Q: Which surface of the target does the binder cover?

A: The target is a gammaproteobacterial adenosylmethionine decarboxylase. The two-helix minibinder lies across the face of a beta sheet and reaches the neighboring loops and helices. All structures and outcomes here are predictions, and actual binding may differ.

Q: These are the starting sequences.

Target: MVNDIATLMAYTESMAEGDRKLVSSLGKQVTLWCFDCDKDRIDDANLLSTKMMDYIDNTNLSVREKCISKYEPQGITIALILEESHLMVNTWPEHRVLQIEVFACTDINQKELESIATKTFGAKRVYVYKYE

Binder: DDDDDDDAEELARRRIDETIEVFRRVIEILERLKRNASGGGKAKIQALIEVVKAQAVRQIRAIIAFAQ

In silico complex, binder last:
Amino acid sequence: MVNDIATLMAYTESMAEGDRKLVSSLGKQVTLWCFDCDKDRIDDANLLSTKMMDYIDNTNLSVREKCISKYEPQGITIALILEESHLMVNTWPEHRVLQIEVFACTDINQKELESIATKTFGAKRVYVYKYE
Amino acid sequence: DDDDDDDAEELARRRIDETIEVFRRVIEILERLKRNASGGGKAKIQALIEVVKAQAVRQIRAIIAFAQ
């Protein structure tokens, strides 16, 4: 089990290209970086959780576990674990930033996540990064 | 001004520590799910574990960058 930052960074930075290609063949990883968000809404853990769970409910997947951290004085991390898929949200209200990371073996309906970011969380700019 | 910089650094450290704990819990959950999965499911969950480890590094780097 990885227990500290140095171990995590060393492991990740040493991933062999063959292993990386295998990971990419088993699922798609997408990150949304959302800027100029509504400060209060992205510091609202219940709202974040509700909207991400609603997004998942529109799939054939179920949330198996939920992990939440609220930081002082502000900011939130939420992880929703869906067995073979995963959604993570990180927020920096002080910078009006919302980050959504998804790894899924099925279609992830990226447009719906973009809509949630803009309509619910007020993002003015949304950038999408796909990892391969 | 200097006091503000020290506070931002301390808050970033605390967030990094709590973030590591979140990822530790996530990885523990995924390891348990992997043990109970079929062969194909095990491979997919293992891929997710590797993704989560990479996410941890990226999130820690973001926390550091936003504290500056």
């Amino acid at each position: 089990m990885v227990n500290d930052i140095a171990t995590l960074m060393a492991y990740t930075e040493s991933m062999a290209e063959g292993d990386r290609k295998l990971v990419s063949s088993l699922g798609k990883q997408v990150t949304l970086w959302c800027f100029d968000c509504d400060k209060d809404r992205i510091d609202d853990a219940n709202l974040l959780s509700t909207k991400m769970m609603d997004y998942i409910d529109n799939t054939n997947l179920s949330v198996r576990e939920k992990c939440i951290s609220k930081y002082e004085p502000q900011g939130i991390t939420i992880a929703l674990i869906l067995e073979e898929s995963h959604l993570m949200v990180n927020t920096w209200p002080e910078h009006r930033v919302l980050q959504i990371e998804v790894f899924a073996c099925t279609d992830i309906n990226q447009k719906e996540l973009e809509s949630i970011a803009t309509k619910t969380f007020g993002a003015k700019r949304v950038y999408v990064y796909k990892y391969e | 001004d200097d006091d503000d910089d020290d506070d931002a650094e301390e808050l970033a450290r605390r967030r990094i520590d709590e973030t590591i704990e979140v990822f530790r819990r996530v990885i523990e959950i995924l390891e348990r799910l992997k043990r109970n999965a079929s062969g194909g499911g095990k491979a997919k969950i293992q891929a997710l574990i590797e993704v989560v480890k990479a996410q941890a590094v990226r999130q820690i780097r973001a926390i550091i960058a936003f504290a500056q």

Each mutant changes the binder and is compared with the incumbent, the best design so far. What does E28Y/L33G/V57I/A62F do?

A: E28 has no steady contact and L33 grazes the target, while V57 rests on target L8 and T12, and A62 on target W92. Predicted affinity holds level. F62 extends to target L8, W33 and Q99, and I57 moves to target S14, without net benefit.

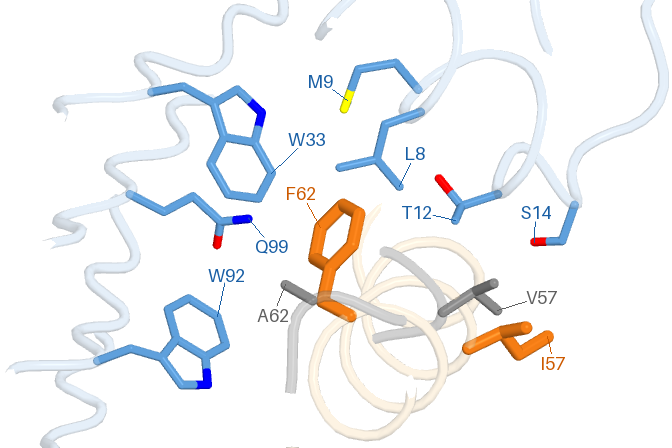
A62F and V57I near target L8, S14, W33 and W92, with old side chains gray, new ones orange and target residues blue. In every panel, a dashed line is a polar contact in that particular model; a bond that most other predictions lack is treated as absent in the text.

Q: And I20H?

A: I20 only brushes target D4. The replacement is computed to be neutral. H20 finds no steady partner, so this position probably contributes little.

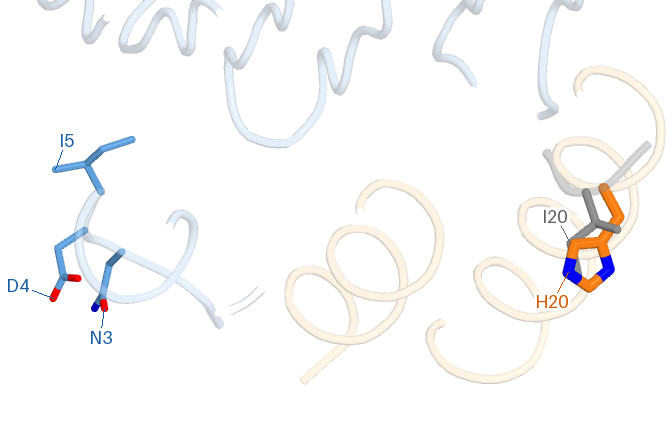
I20H beside target N3, D4 and I5.

Q: What about I20K/L48I/R58N/F66Y?

A: Besides the peripheral I20, this changes L48, against target E84, S85, H86 and F103; R58, salt-bridged to target E101 and hydrogen-bonded to Y131; and F66, against target W33, W92, H95 and V97. Predicted affinity falls steeply. I48 keeps its neighbors, but N58 loses both polar links and Y66 leaves target W33 and V97. Either loss could contribute.

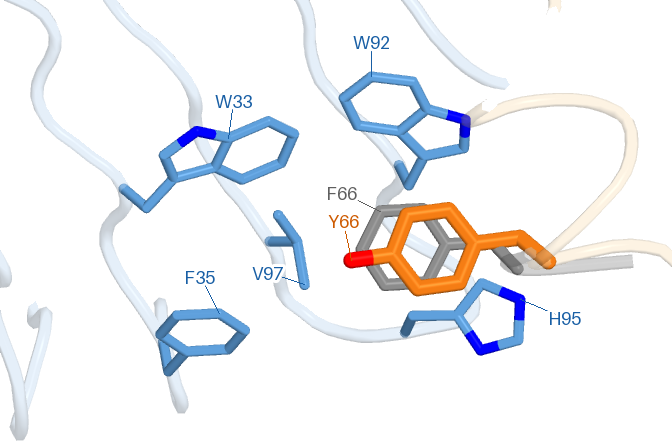
F66Y with target W33, W92, H95 and V97.

Q: How does T19G fare?

A: T19 hydrogen-bonds to target Y71. The replacement is computed to be unfavorable. Glycine lacks the hydroxyl and hardly reaches that ring, and its flexibility may also loosen the helix.

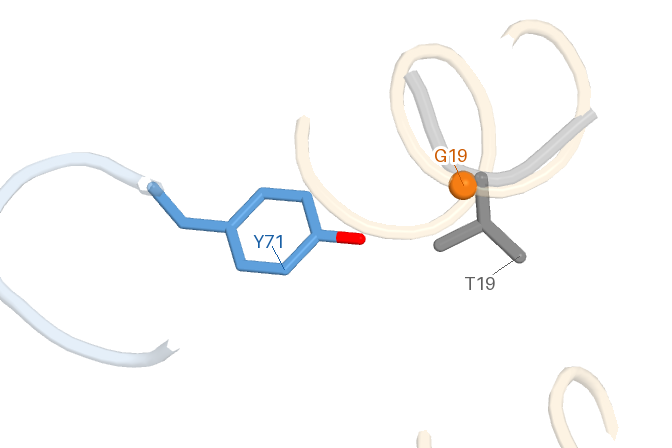
T19G beside target Y71.

Q: Take V22L/V26A/R32L/Q55M.

A: V22 skims target S69 and T77, V26 sits on target C67 and I81, R32 pairs with target E65, and Q55 hydrogen-bonds to target H86 and E101. Predicted affinity falls sharply. No reliable binding arrangement emerges, so the damage cannot be traced to any one replacement.

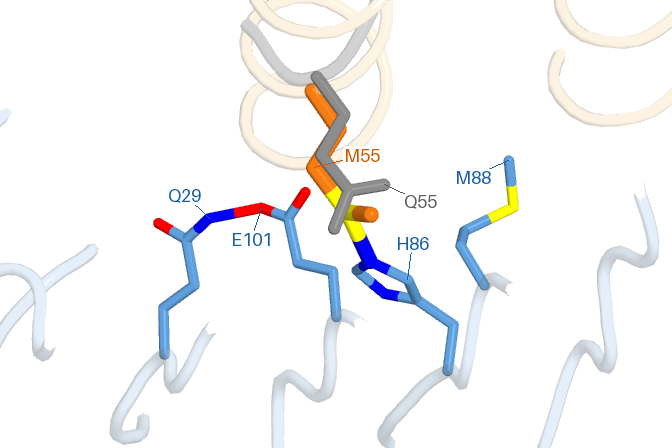
Q55M near target Q29, H86, M88 and E101.

Q: What happens with R15L/I20L/L48V/R58M?

A: Along with I20, L48 and R58, this alters R15, which lies on target Y71 and W92 and hydrogen-bonds to the target's T91 backbone. The mutant is computed to be strongly unfavorable. The binder settles differently, with L15 detached, V48 on target I81 and H86, and M58 merely resting on target Y131. Losing the arginines' polar links may remove what positions the helices.

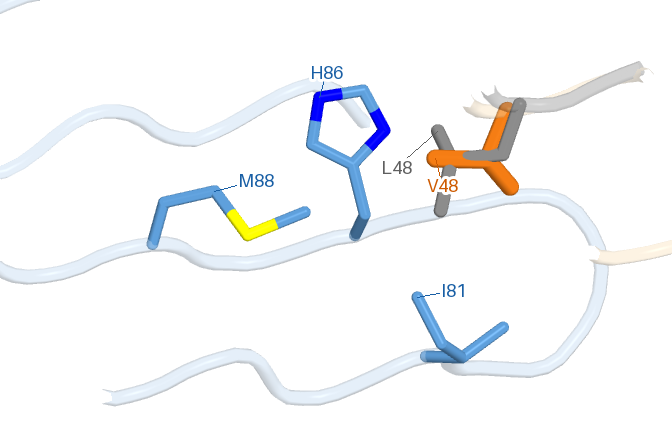
L48V near target I81, H86 and M88, with the old binder laid onto the new pose.

Q: And V22F?

A: V22 has only that light contact with target S69 and T77. Predicted affinity rises, and this mutant becomes the incumbent. F22 spreads over target C67, I68, T77, I78, A79 and M88. The ring probably covers sheet surface that valine cannot reach, outweighing lost contacts such as binder T19's hydrogen bond to target Y71.

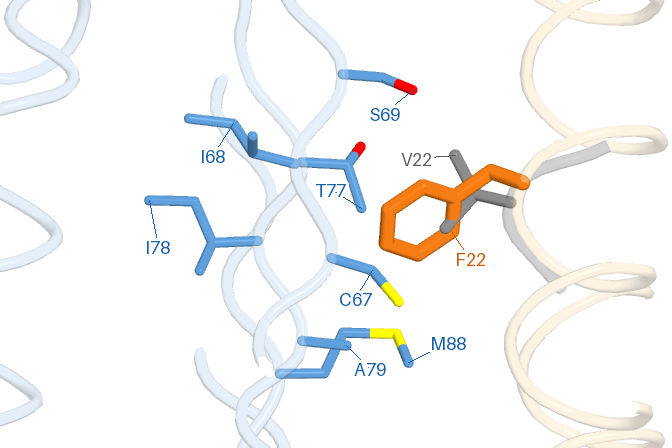
V22F among target C67, I68, T77, I78, A79 and M88.

Q: What does L48S/Q55S/Q59H/F66L do?

A: L48 lies by target H86 and F103, Q55 now hydrogen-bonds to target Q99 and E101, Q59 to target T77 and N90, and F66 sits by target W92. Predicted affinity barely moves. S48 hydrogen-bonds to target H86, S55 to E101, and H59 to N90 and Q99, while L66 stays on target W92 and H95. This stretch of sheet seems to accept various polar partners.

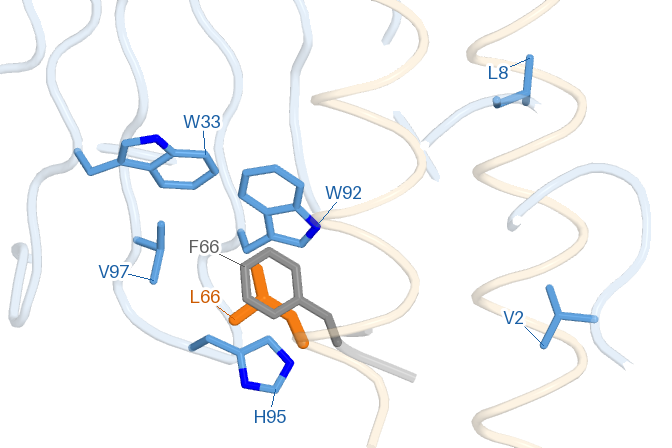
F66L with target V2, W92, H95 and V97.

Q: How about R15K/A54I/Q55A/R61K?

A: R15 and Q55 make the hydrogen bonds already described, A54 grazes target E13 and M15, and R61 leans on target Y11. Predicted affinity falls a long way. K15 pairs with target E94 but loses W92 and the T91 backbone, A55 makes no hydrogen bond, and K61 shifts to target M9. A new salt bridge apparently cannot offset the combined losses.

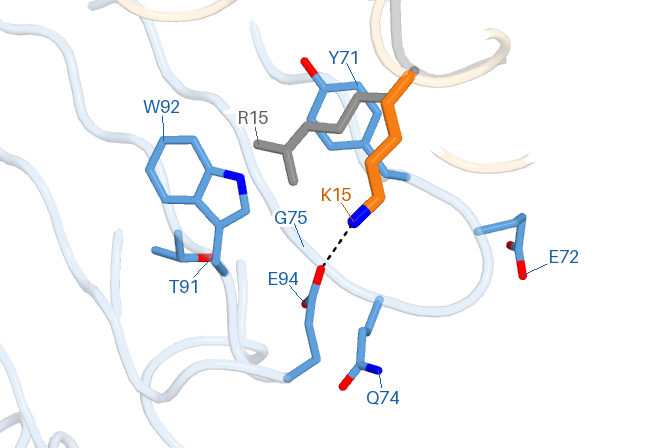
R15K near target Y71, T91, W92 and E94.

Q: And R25Y/L33N/I45F/A65S?

A: R25 and L33 lightly touch the sheet, I45 rests on target E83 and E84, and A65 on target Y11. The combination is computed to be unfavorable. Y25 gains target C67, F45 keeps the same neighbors, and S65 loses contact. These modest changes do not clearly explain the decline.

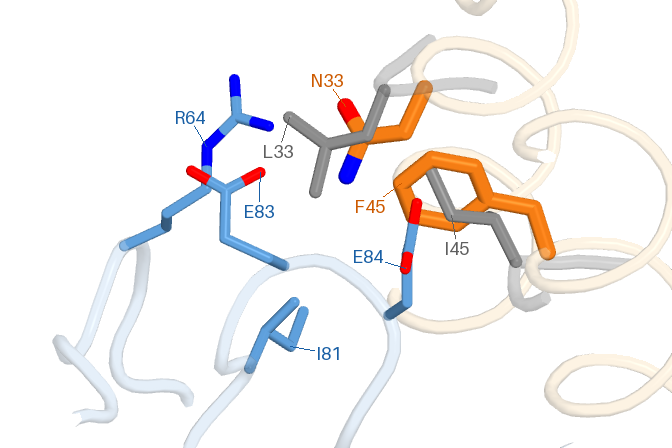
I45F and L33N near target R64, I81, E83 and E84.

Q: What follows from I29L/I45P/V51L/A62H?

A: I29 lies on target E65 and I81, I45 on E83 and E84, V51 on Q29 and F103, and A62 on W92. There is a large fall in predicted affinity. L29 loses target I81 and P45 disengages, although L51 and H62 both find new neighbors. Proline may disturb the second helix, but its effect is not isolated.

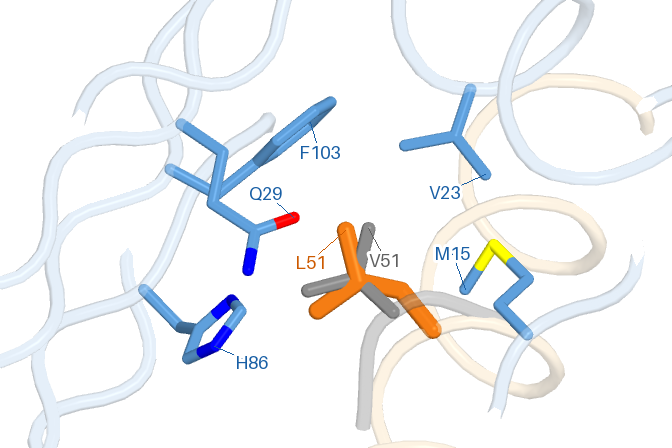
V51L among target V23, Q29, H86 and F103.

Q: What about F66L alone?

A: F66 touches target V2, W92, H95 and V97. Predicted affinity is essentially unchanged. L66 retains target W92, H95 and the backbone hydrogen bond to H95, suggesting that an aromatic ring is dispensable here.

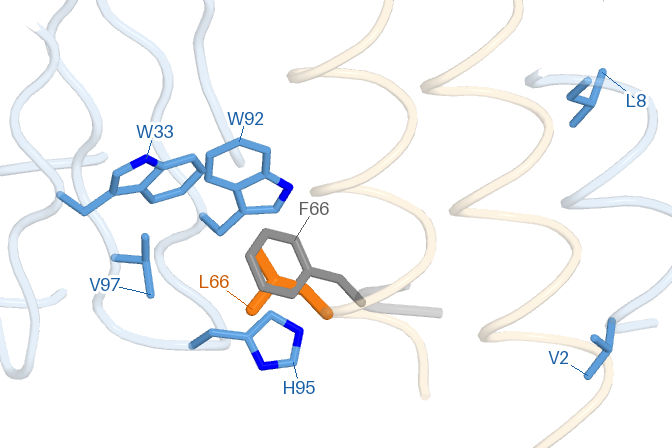
F66L beside target V2, W92, H95 and V97.

Q: And I29R?

A: I29 spans target E65 and I81. Predicted affinity falls. R29 forms a salt bridge with target E65 and touches C67, but leaves I81. An exposed charge pair probably compensates poorly for that nonpolar contact.

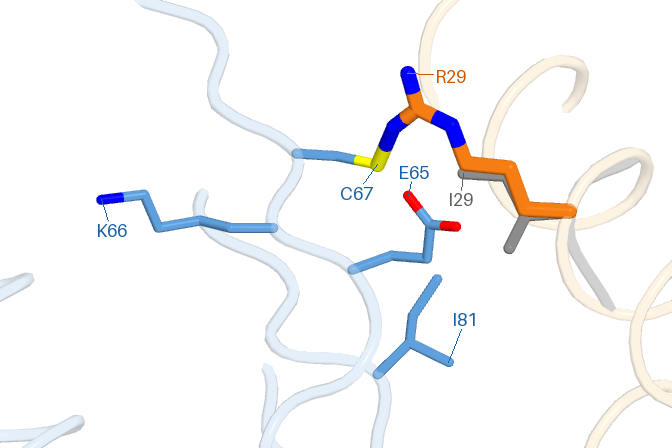
I29R with target E65, C67 and I81.

Q: How does E18V/L48Y/R58K/F66Y fare?

A: E18 rests on target Y71, L48 by H86, and F66 by W92, while R58 links to target E101 and Y131. This mutant is computed to be highly unfavorable. The binder shifts, Y48 leaves target S85 and H86, and K58 loses arginine's polar links, although V18 and Y66 remain well engaged. Keeping a positive charge at 58 may not be enough.

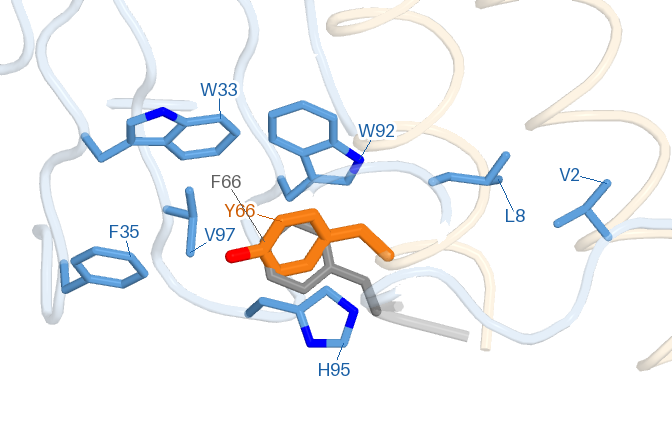
F66Y among target W33, W92, H95 and V97.

Q: Consider V51A/Q59F/R61A/I63T.

A: V51 contacts target Q29 and F103, Q59 hydrogen-bonds to target T77 and N90, R61 lies on target Y11, and I63 brushes target W92. Predicted affinity falls substantially. F59 rests on target M88, N90 and Q99 without hydrogen bonding, A51 loses target Q29, and A61 detaches. Covering polar groups without partnering them may be part of the cost.

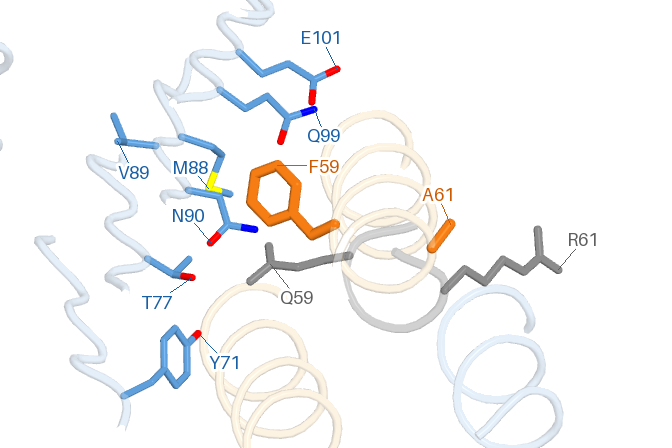
Q59F and R61A with target T77, M88, N90 and Q99.

Q: What does T19S/L48N/Q55E/A65L do?

A: T19 now only grazes target Y71, L48 lies on target E84, S85, H86 and F103, Q55 hydrogen-bonds to target Q99 and E101, and A65 touches target Y11. The mutant is computed to be favorable and takes over as incumbent. S19 restores the hydrogen bond to target Y71, and N48 hydrogen-bonds to target H86 and the backbone of E83 and S85. E55 hydrogen-bonds to target Q29, though it sits near the like-charged E101, and L65 meets target D4. Better polar pairing plausibly helps, but the replacements share the credit.

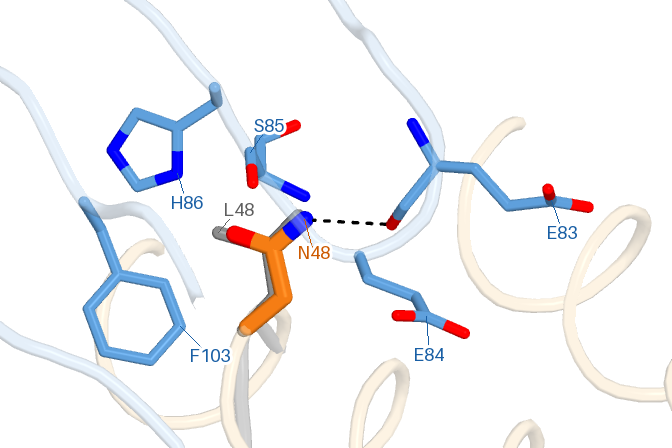
L48N with target E83, E84, S85, H86 and F103.

Q: And L11M/R14I/L30E/A62V?

A: L11 touches target P73, L30 target I81, and A62 target W92, while R14 has no steady partner. The computed effect is neutral. M11 keeps its contact, E30 adds target E83, and V62 adds target T12 and W33. Binder R58 and R61 lose some contacts, perhaps canceling any gain.

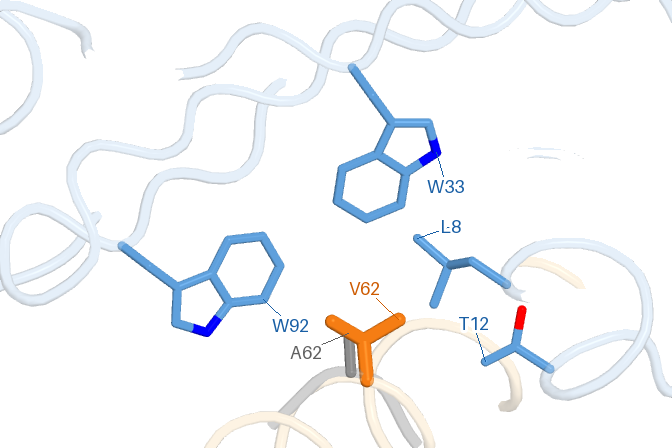
A62V near target L8, T12, W33 and W92.

Q: What about K44R?

A: K44 rests against target E84. Predicted affinity stays about the same. R44 forms a salt bridge with it and reaches target L26, while binder R58 loses its hydrogen bond to target Y131. The added charge pair seems to bring no net benefit.

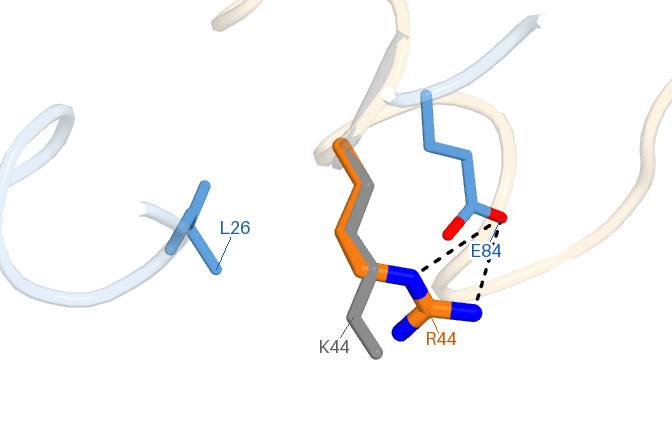
K44R beside target L26 and E84.

Q: Which design is best overall?

A: The one carrying V22F and T19S/L48N/Q55E/A65L. Its predicted affinity is far above the start's, and its interface is modelled with confidence.

Final binder: DDDDDDDAEELARRRIDESIEFFRRVIEILERLKRNASGGGKAKIQANIEVVKAEAVRQIRAIILFAQ

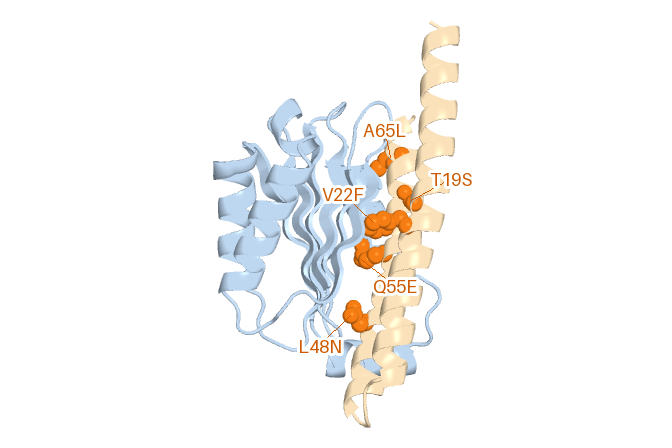
The final complex, with the target pale blue, the binder pale orange and side chains that differ from the start as orange spheres.

Q: What does this target want from a binder?

A: On the first helix, the predictions favor phenylalanine at 22, over target C67, T77 and A79, and isoleucine at 29, against target I81. A small hydroxyl side chain at 19 suits target Y71.

On the second helix, they lean toward hydrogen-bonding side chains: asparagine at 48 for the target's E83 to H86 turn, and polar residues at 55 and 59, facing target Q29, E101 and N90. Position 66, beside target W92, accepts phenylalanine or leucine. Arginine seems worth keeping at 15, by the target's T91 backbone, and at 58, by target Y131, since every mutant replacing either fares much worse. Except at 19, 22, 29 and 66, these preferences rest on combined replacements.

The predictions argue against glycine at 19, arginine at 29 and, less certainly, proline at 45 or nonpolar residues at 55 and 59. They also give no reason to trade nonpolar packing or a backbone hydrogen bond for an extra salt bridge.